Fitting an antibody to ElaA

How does a binder grip a surface where charged side chains and exposed backbone lie among small hydrophobic patches? Polar groups need new partners when they lose their water, while nonpolar patches need a close fit. This site on the bacterial protein ElaA poses both problems to an antibody Fv. All structures and binding effects here come from computation, and none is measured.

The target sequence is: MWRIKSFQELTTTELYTYLQLRVNVFIVEQSCPYPELDGYDMDSYHFSYIENDELLAYARVLPSGVKYNCVSIGRVIVDKKSRGRGLAKQLMEQAISFIHEQWPIADIQLQAQAHLKHFYGSFGFEAISDEYDEDGIPHVDMLKKAVNL

The starting antibody is: VH: EVQLQESGPSLVKPSQTLSLTCSVTGDSITNFVWSWIRKFPGNKLEYMGYIGLSGRTAYHPSLKSRISITRDTSKNQHYLQLSSVTTEDTATYYCANLASGYWGEGTLVTVSA VL: DIVLTQSPATLSVTPGDSVSLSCRASQSKRSHVHWYQQKSHESPRLLIKYPKVLASGIPSRFSGSGSGTDFTLSINSVETEDFGMYFCQQFYGGIRTFGGGTKLEIK

Folding the sequences together gives this model.
Amino acid sequence: MWRIKSFQELTTTELYTYLQLRVNVFIVEQSCPYPELDGYDMDSYHFSYIENDELLAYARVLPSGVKYNCVSIGRVIVDKKSRGRGLAKQLMEQAISFIHEQWPIADIQLQAQAHLKHFYGSFGFEAISDEYDEDGIPHVDMLKKAVNL
Amino acid sequence: EVQLQESGPSLVKPSQTLSLTCSVTGDSITNFVWSWIRKFPGNKLEYMGYIGLSGRTAYHPSLKSRISITRDTSKNQHYLQLSSVTTEDTATYYCANLASGYWGEGTLVTVSA
Amino acid sequence: DIVLTQSPATLSVTPGDSVSLSCRASQSKRSHVHWYQQKSHESPRLLIKYPKVLASGIPSRFSGSGSGTDFTLSINSVETEDFGMYFCQQFYGGIRTFGGGTKLEIK
């Protein structure tokens, strides 16, 4: 079951569950201490896939003007036991569809680990930077331009 | 089409609070981030802060103790208050939707005794 | 605070000239520079999104380039309607900074 909720629509239990998954993945699994709760969650939309009361996939969409002058997708997670089921693709499709419906002319930016460049490329994202190291992991900034009319 | 218009007093005395209104038409203010910017004599621009979709605000650090940005979603308006003004706060004040790159017409506020 | 330094402060040109305006950031923010135009008695207008993408309705004689800390706005064959102020603006992590501006004026 896919859910899309603004911060104000989240229950405290949902919020706790989402933040717990993010901390477990981005800080604990990646051994990377940093302030993962960065203050943007309150102005964002939270995407989740829930099956049998378990959170299996998550992403955060920030509207234009919050972190970047464009829309951004970040905090992309697929639970380890659920990898290989196409949930990452579905998550990106859900996010892009929502963004297009809400903001039809919005460009979308993300910060990708470099090894995922081709995955994001399949959704129309193109690199807008050279590769750079962030916390020991190569990254690239990528942009999907809105359809011009 | 989204349109923005600033309004409020053009003259404010030192030590008082400057209060401005941004009226928005063409979309709901809850769909976008809305910013306040000012242009000083001499053509310098200063970003003052924003109000987000949720009503959360963020302010330029130099203004944080004196600035408040609020909104009334039923009137589709957002508001700037700047307390304890001095003559250095004389500027043209703009509200803006940075996502679209559109700005209001601006309103000159003079701070003078 | 991030500082954006624009040069030159004033650029005097004849219509038909091609010009370049410079913006230097005190820190690299991975190409998040935008360009605004402000003509006399008008509000600022977005010209370039990111360092290179024209905003909707902006003529193709405008272009942007640059990365890291050095960015350029170019106008190929300046028209009389192009005179006015030009500002660069950097946006990253909720922090927005404008440059001091370049005045484009008739020679």

Antibody residues carry H: for the heavy chain or L: for the light chain, and unprefixed residues belong to ElaA. Numbering runs sequentially along each chain. Each variant is compared with the baseline, the best design so far.

1. What does L:Y92S do in CDR-L3? It leaves the ranking about the same, and the baseline stands. Neither tyrosine nor serine holds a steady contact with ElaA here, so removing the ring appears to cost little at this stage.

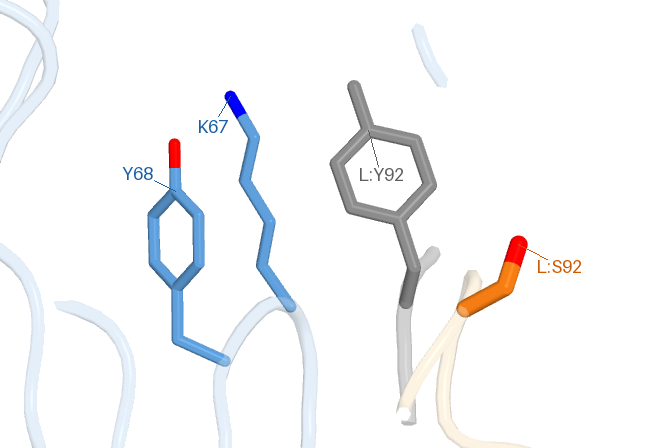
L:Y92S is shown with Lys67 and Tyr68, with the old side chain gray, the new one orange and target residues blue. In every panel, a dashed line is a polar contact in that particular model; the text counts only contacts that most of the models share.

2. How does L:Y50R fare in CDR-L2? The calculation strongly disfavors it, and tyrosine stays. The ring of L:Tyr50 rests against Cys70 and Leu143, whereas the arginine variant cannot be placed reliably. A flexible, charged side chain is probably a poor cover for that nonpolar patch.

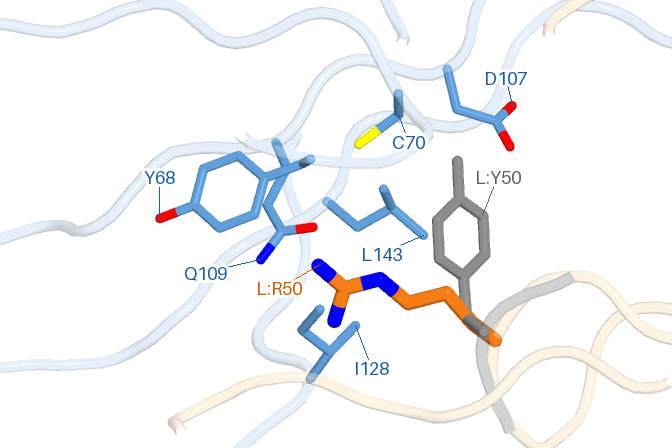
L:Y50R is overlaid on the earlier design's pose, with Tyr68, Cys70, Asp107, Gln109, Ile128 and Leu143.

3. What follows from L:H32N in CDR-L1? This variant is predicted to bind more tightly and becomes the baseline. Histidine lies against Tyr68 and hydrogen-bonds to Gln109. Asparagine keeps only the bond, while H:Ala99 gains contact with Asn69. The smaller amide may supply the same polar partner with an easier fit.

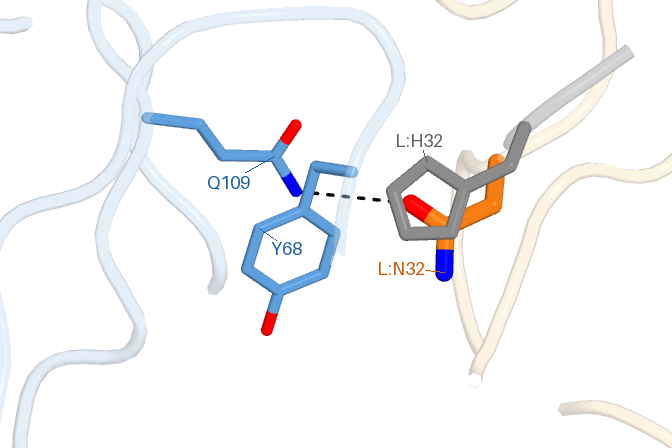
L:H32N is shown beside Tyr68 and Gln109.

4. And L:R30Y, in the same loop? It ranks far lower and is dropped. In the baseline, L:Arg30 leans on Tyr132 and forms a salt bridge with Glu134. Tyrosine cannot supply that positive charge, a plausible reason for the loss, although the variant's modelled placement is too uncertain to interpret.

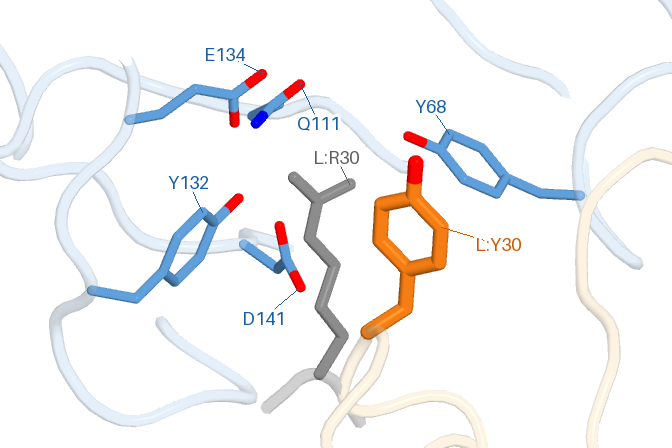
L:R30Y appears with Tyr68, Gln111, Tyr132, Glu134 and Asp141.

5. What happens when H:S54A removes a hydroxyl from CDR-H2? Predicted binding hardly changes, so serine remains. Its backbone and side chain both hydrogen-bond to Asp43, while alanine only grazes Gln8, Met42 and Asp43. The H:Leu53 bond to Asp43 and the H:Ala99 contact with Asn69 also disappear. The contacts do not explain why these losses are tolerated.

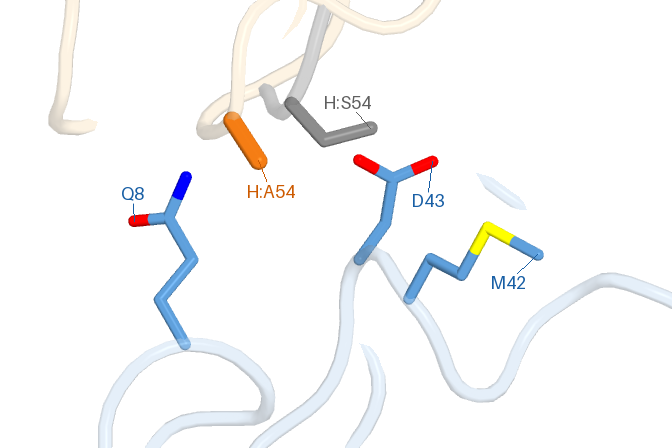
H:S54A is drawn with Gln8, Met42 and Asp43.

6. What comes of H:L98G in CDR-H3? The swap is favored by the calculation and carried forward. Leucine only brushes Asn69, and glycine is similarly loose against Ser64, Gly65 and Asn69, while H:Ala99 loses its packing against Ser64 and Asn69. No new firm contact accounts for the gain; perhaps less bulk or a freer backbone lets the loop settle.

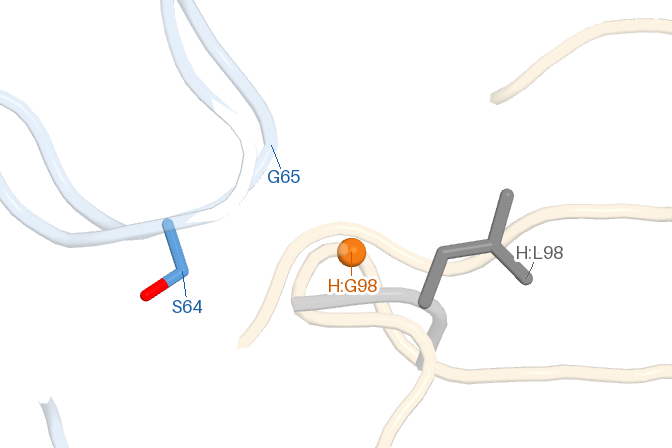
H:L98G is shown near Ser64 and Gly65, with the old binder laid onto the new pose.

7. How does CDR-H2 respond to H:L53D? The variant is predicted to bind much more weakly and is set aside. Leucine fits against Tyr45 and Pro63 while its backbone bonds to Asp43. Aspartate scarcely reaches those rings, and both it and H:Ser54 lose their backbone bonds to Asp43, though H:Tyr50 gains a bond there. A carboxylate likely suits neither the hydrophobic patch nor the neighboring acid.

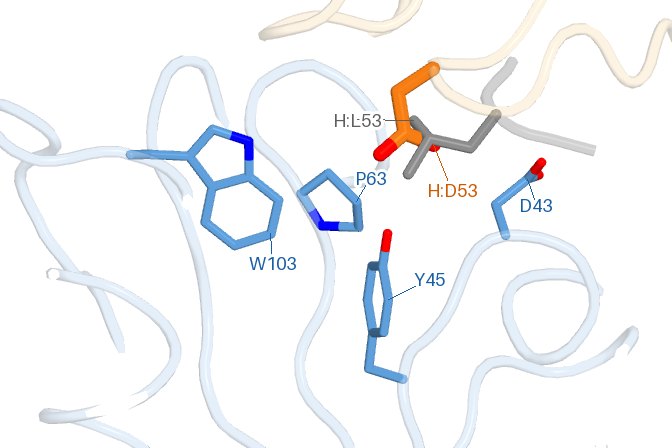
H:L53D appears with Asp43, Tyr45, Pro63 and Trp103.

8. What about H:L53V at that position? It too ranks far lower, and leucine stays. Valine preserves the Asp43 backbone bond and the Pro63 contact but loses Tyr45. New bonds from L:Gly94 to Tyr40 and L:Arg96 to Gly65 do not compensate. Both replacements are shorter than leucine, suggesting that reach toward Tyr45 matters along with nonpolar character.

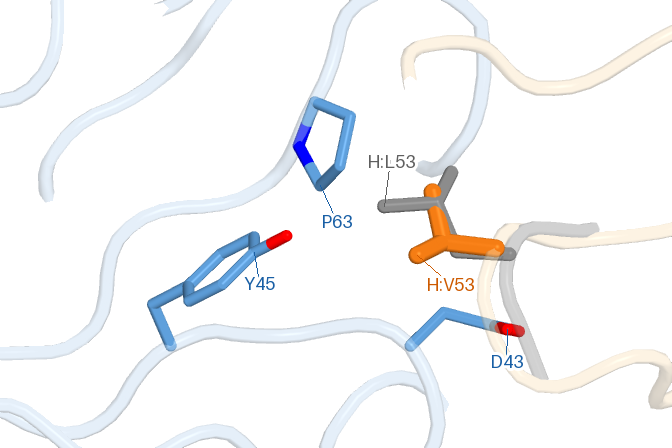
H:L53V is drawn beside Asp43, Tyr45 and Pro63.

9. What if L:N32H returns histidine to CDR-L1? The reversal is predicted to diminish binding, so asparagine is kept. In this baseline asparagine sits against Tyr68; histidine instead meets Ile128 and bonds to Asp141. L:Arg30 gains a salt bridge with Glu134, but L:Ser31 loses contact with Ile128. Both directions of the swap thus favor the amide, possibly because the ring crowds the loop.

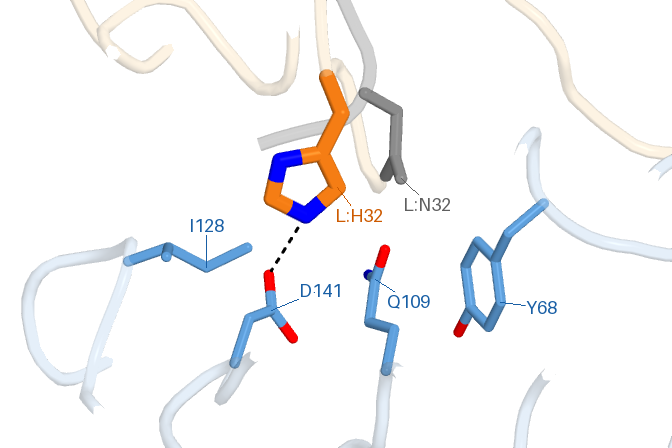
L:N32H is shown with Tyr68, Gln109, Ile128 and Asp141.

10. How do H:R56H in CDR-H2 and L:S31A in CDR-L1 fare together? The pair ranks higher and enters the baseline. Histidine retains arginine's contact with Met42 and adds a hydrogen bond to Asp43, which H:Tyr50 now also engages. Alanine stays against Ile128 without serine's bond to Asp141. Meanwhile H:Ser54 trades its Asp43 bonds for contact with Gln8 and a bond to the Met42 backbone. Neither swap can be credited alone.

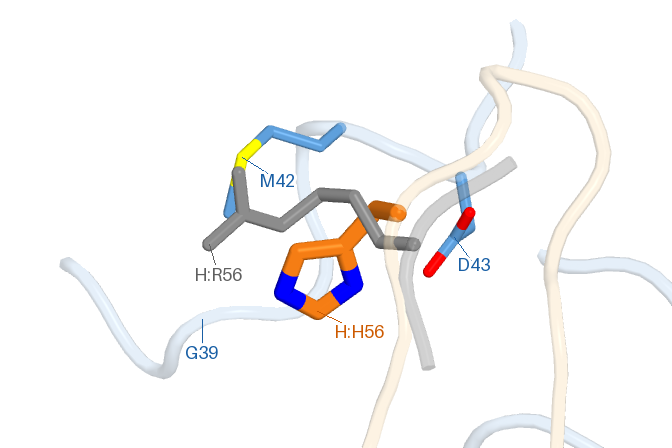
H:R56H appears beside Gly39, Met42 and Asp43.

11. What is the effect of L:F91H in CDR-L3? It is disfavored by the calculation and left behind. Phenylalanine lies along Gly65, Tyr68 and Asn69. Histidine keeps these contacts, adds Lys67 and hydrogen-bonds to Asn69, as does L:Gln89, but L:Gly94 loses its backbone pairing with Val66. The new bonds may not repay that loss and the cost of taking polar groups out of water.

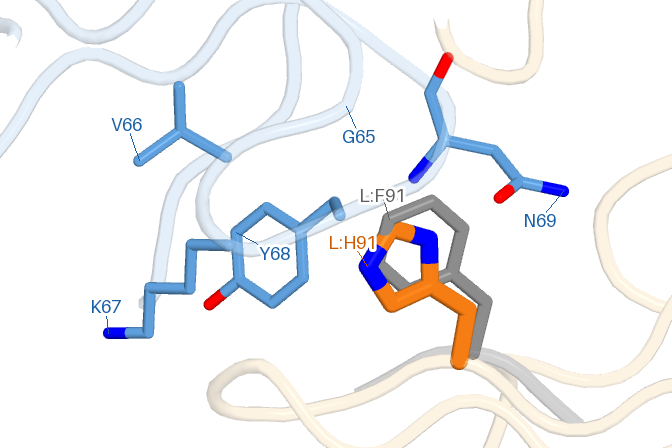
L:F91H is drawn with the target loop from Gly65 through Asn69.

12. Where do H:A99N in CDR-H3 and L:G94Y in CDR-L3 lead? Together they are predicted to weaken binding, and neither is kept. Asparagine firms up alanine's faint contacts with Ser64 and Asn69. Tyrosine, however, gives up glycine's backbone bonds to Val66 and Lys67 and merely skims Asp38 and Tyr40, although L:Arg96 picks up a bond to Val66. Lost backbone pairing is a plausible cause, but the swaps are not tested separately.

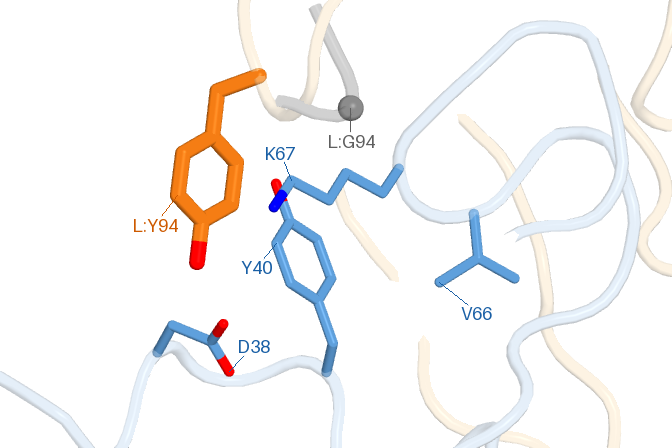
L:G94Y is shown with Asp38, Tyr40, Val66 and Lys67.

13. What of H:A99S in CDR-H3, L:A55E in CDR-L2 and L:R96A in CDR-L3? The combination is predicted to boost binding and becomes the baseline. H:Ser99 touches the target as lightly as alanine does, neither L:Ala55 nor L:Glu55 makes a lasting contact, and L:Ala96 lacks arginine's bond to Gly65. Elsewhere H:Val33 meets Gly65 and H:Ser54 regains its Asp43 bonds, while the bonds from H:Tyr50 to Asp43 and L:Gly93 to Tyr40 go. These exchanges point to no single cause.

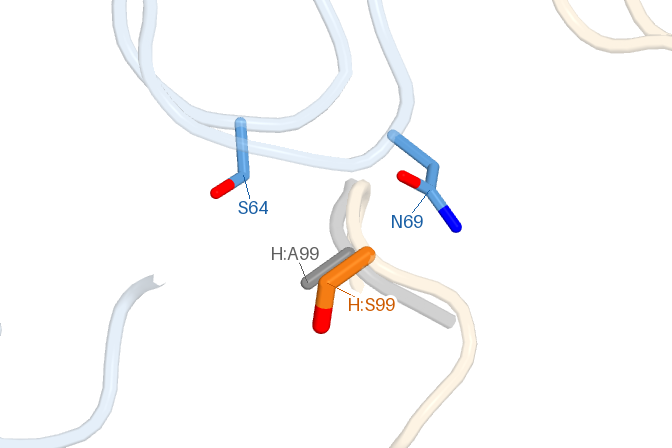
H:A99S appears with Ser64 and Asn69.

14. What results from H:Y50I in CDR-H2, H:S99A in CDR-H3 and L:G93Q in CDR-L3? This variant ranks far lower, leaving the baseline in place. Isoleucine loses tyrosine's glancing contacts, alanine settles against Ser64, and glutamine forfeits glycine's backbone bond to Lys67. CDR-L1 also loses packing against Tyr68, Ile128 and Asp141. The disturbance seems to spread across the light chain, though its source is not isolated.

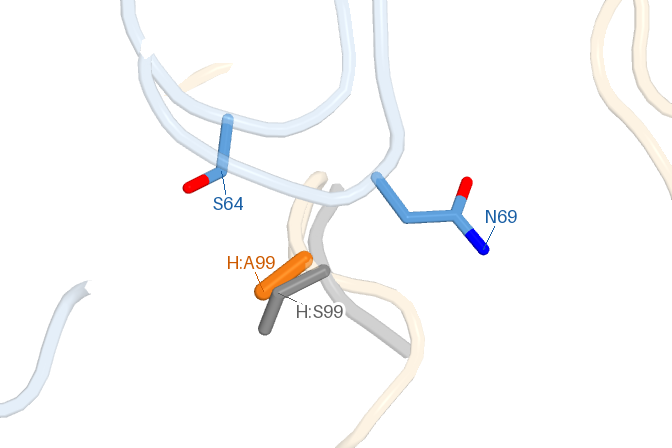
H:S99A is drawn with Ser64 and Asn69.

15. What happens with L:R30I, L:Y50W and L:F91K, one in each light-chain CDR? Much weaker binding is predicted, and all are discarded. Isoleucine loses arginine's hold on Tyr132 and its salt bridge, now with Asp141. Tryptophan keeps Leu143 and reaches Ile128 but leaves Cys70 and Asp107. Lysine retains phenylalanine's partners and bonds to Gly65, while L:Asn32 parts from Tyr68 and L:Gly94 from Val66. Any of these changes could contribute.

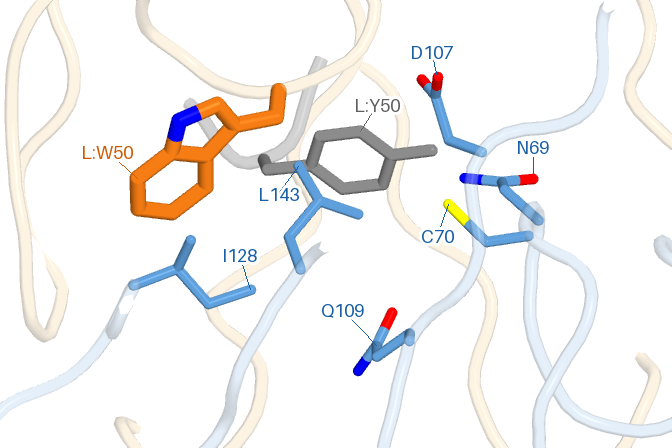
L:Y50W is shown among Asn69, Cys70, Asp107, Gln109, Ile128 and Leu143.

16. How does H:F32Q in CDR-H1 combine with L:F91H? The ranking is about level, and the baseline holds. Glutamine loses phenylalanine's contact with Trp103, while H:Asn31 gains a bond to the Gln102 backbone. L:His91 leaves Gly65 and Tyr68 but bonds to Asn69, where bonds from L:Tyr36 and L:Gln89 replace that of L:His34. L:Tyr50 also loses its bond to Asp107. Gains and losses may roughly cancel.

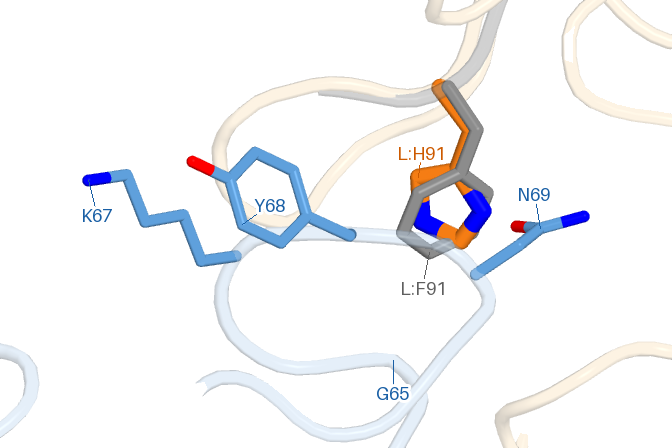
L:F91H appears with Gly65, Lys67, Tyr68 and Asn69.

17. And L:F91H alone on this baseline? The calculation shows no clear preference, so phenylalanine stays. Histidine gives up Tyr68 and joins L:Tyr36 and L:Gln89 in bonding to Asn69, while H:His56 loses contact with Asp43. The same swap ranks lower in variant 11, so its effect seems to depend on its surroundings, but in neither setting do the added hydrogen bonds bring a gain.

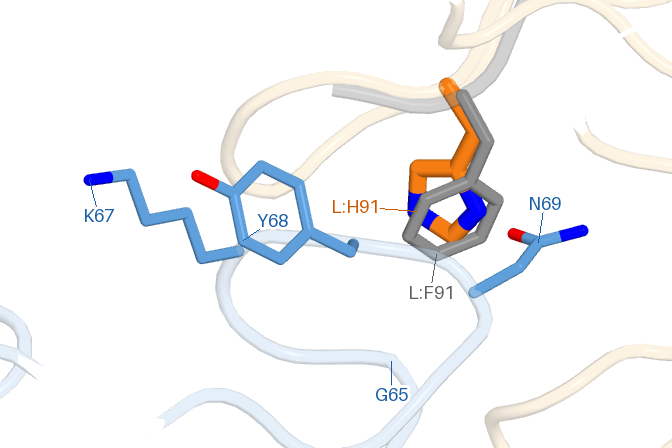
L:F91H is drawn beside Gly65, Lys67, Tyr68 and Asn69.

The best design overall is variant 13, which carries H:R56H, H:L98G, H:A99S, L:S31A, L:H32N, L:A55E and L:R96A. It ranks far higher than the starting antibody, and its interface is predicted with confidence.

Its sequence is: VH: EVQLQESGPSLVKPSQTLSLTCSVTGDSITNFVWSWIRKFPGNKLEYMGYIGLSGHTAYHPSLKSRISITRDTSKNQHYLQLSSVTTEDTATYYCANGSSGYWGEGTLVTVSA VL: DIVLTQSPATLSVTPGDSVSLSCRASQSKRANVHWYQQKSHESPRLLIKYPKVLESGIPSRFSGSGSGTDFTLSINSVETEDFGMYFCQQFYGGIATFGGGTKLEIK

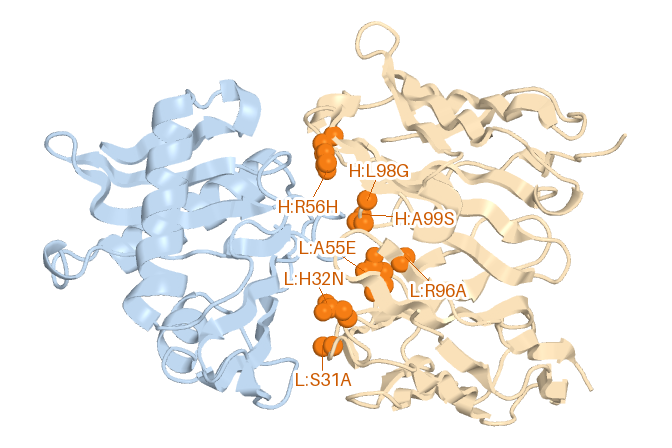
The whole final complex shows ElaA in pale blue and the antibody in pale orange, with side chains that differ from the start as orange spheres.

What, then, does ElaA want from a binder? The predictions favor leucine at H:Leu53, long enough to cover Tyr45 and Pro63; an aromatic ring at L:Tyr50, lying over Cys70 and Leu143 and bonding to Asp107; and a long, positive side chain at L:Arg30, between Tyr132 and the nearby acids. They also favor a compact amide at L:Asn32, beside Tyr68 and Gln109, and the absence of a side chain at H:Gly98.

Around these, the final model has L:Phe91 against the loop from Gly65 to Asn69, with L:Gly93 and L:Gly94 pairing with that loop's backbone. L:His34 bonds to Asn69, L:Lys49 forms a salt bridge with Asp107, and H:His56 rests on Met42 and Asp43. The contacts of H:Ser54 and H:Phe32 appear more dispensable.

The predictions argue against shortening H:Leu53, putting a charge in place of it or of L:Tyr50, and removing the charge of L:Arg30. Enlarging the CDR-L3 glycines also looks unfavorable, though that evidence comes only from combined swaps. Overall, they favor preserving shape and backbone fit over simply adding hydrogen bonds.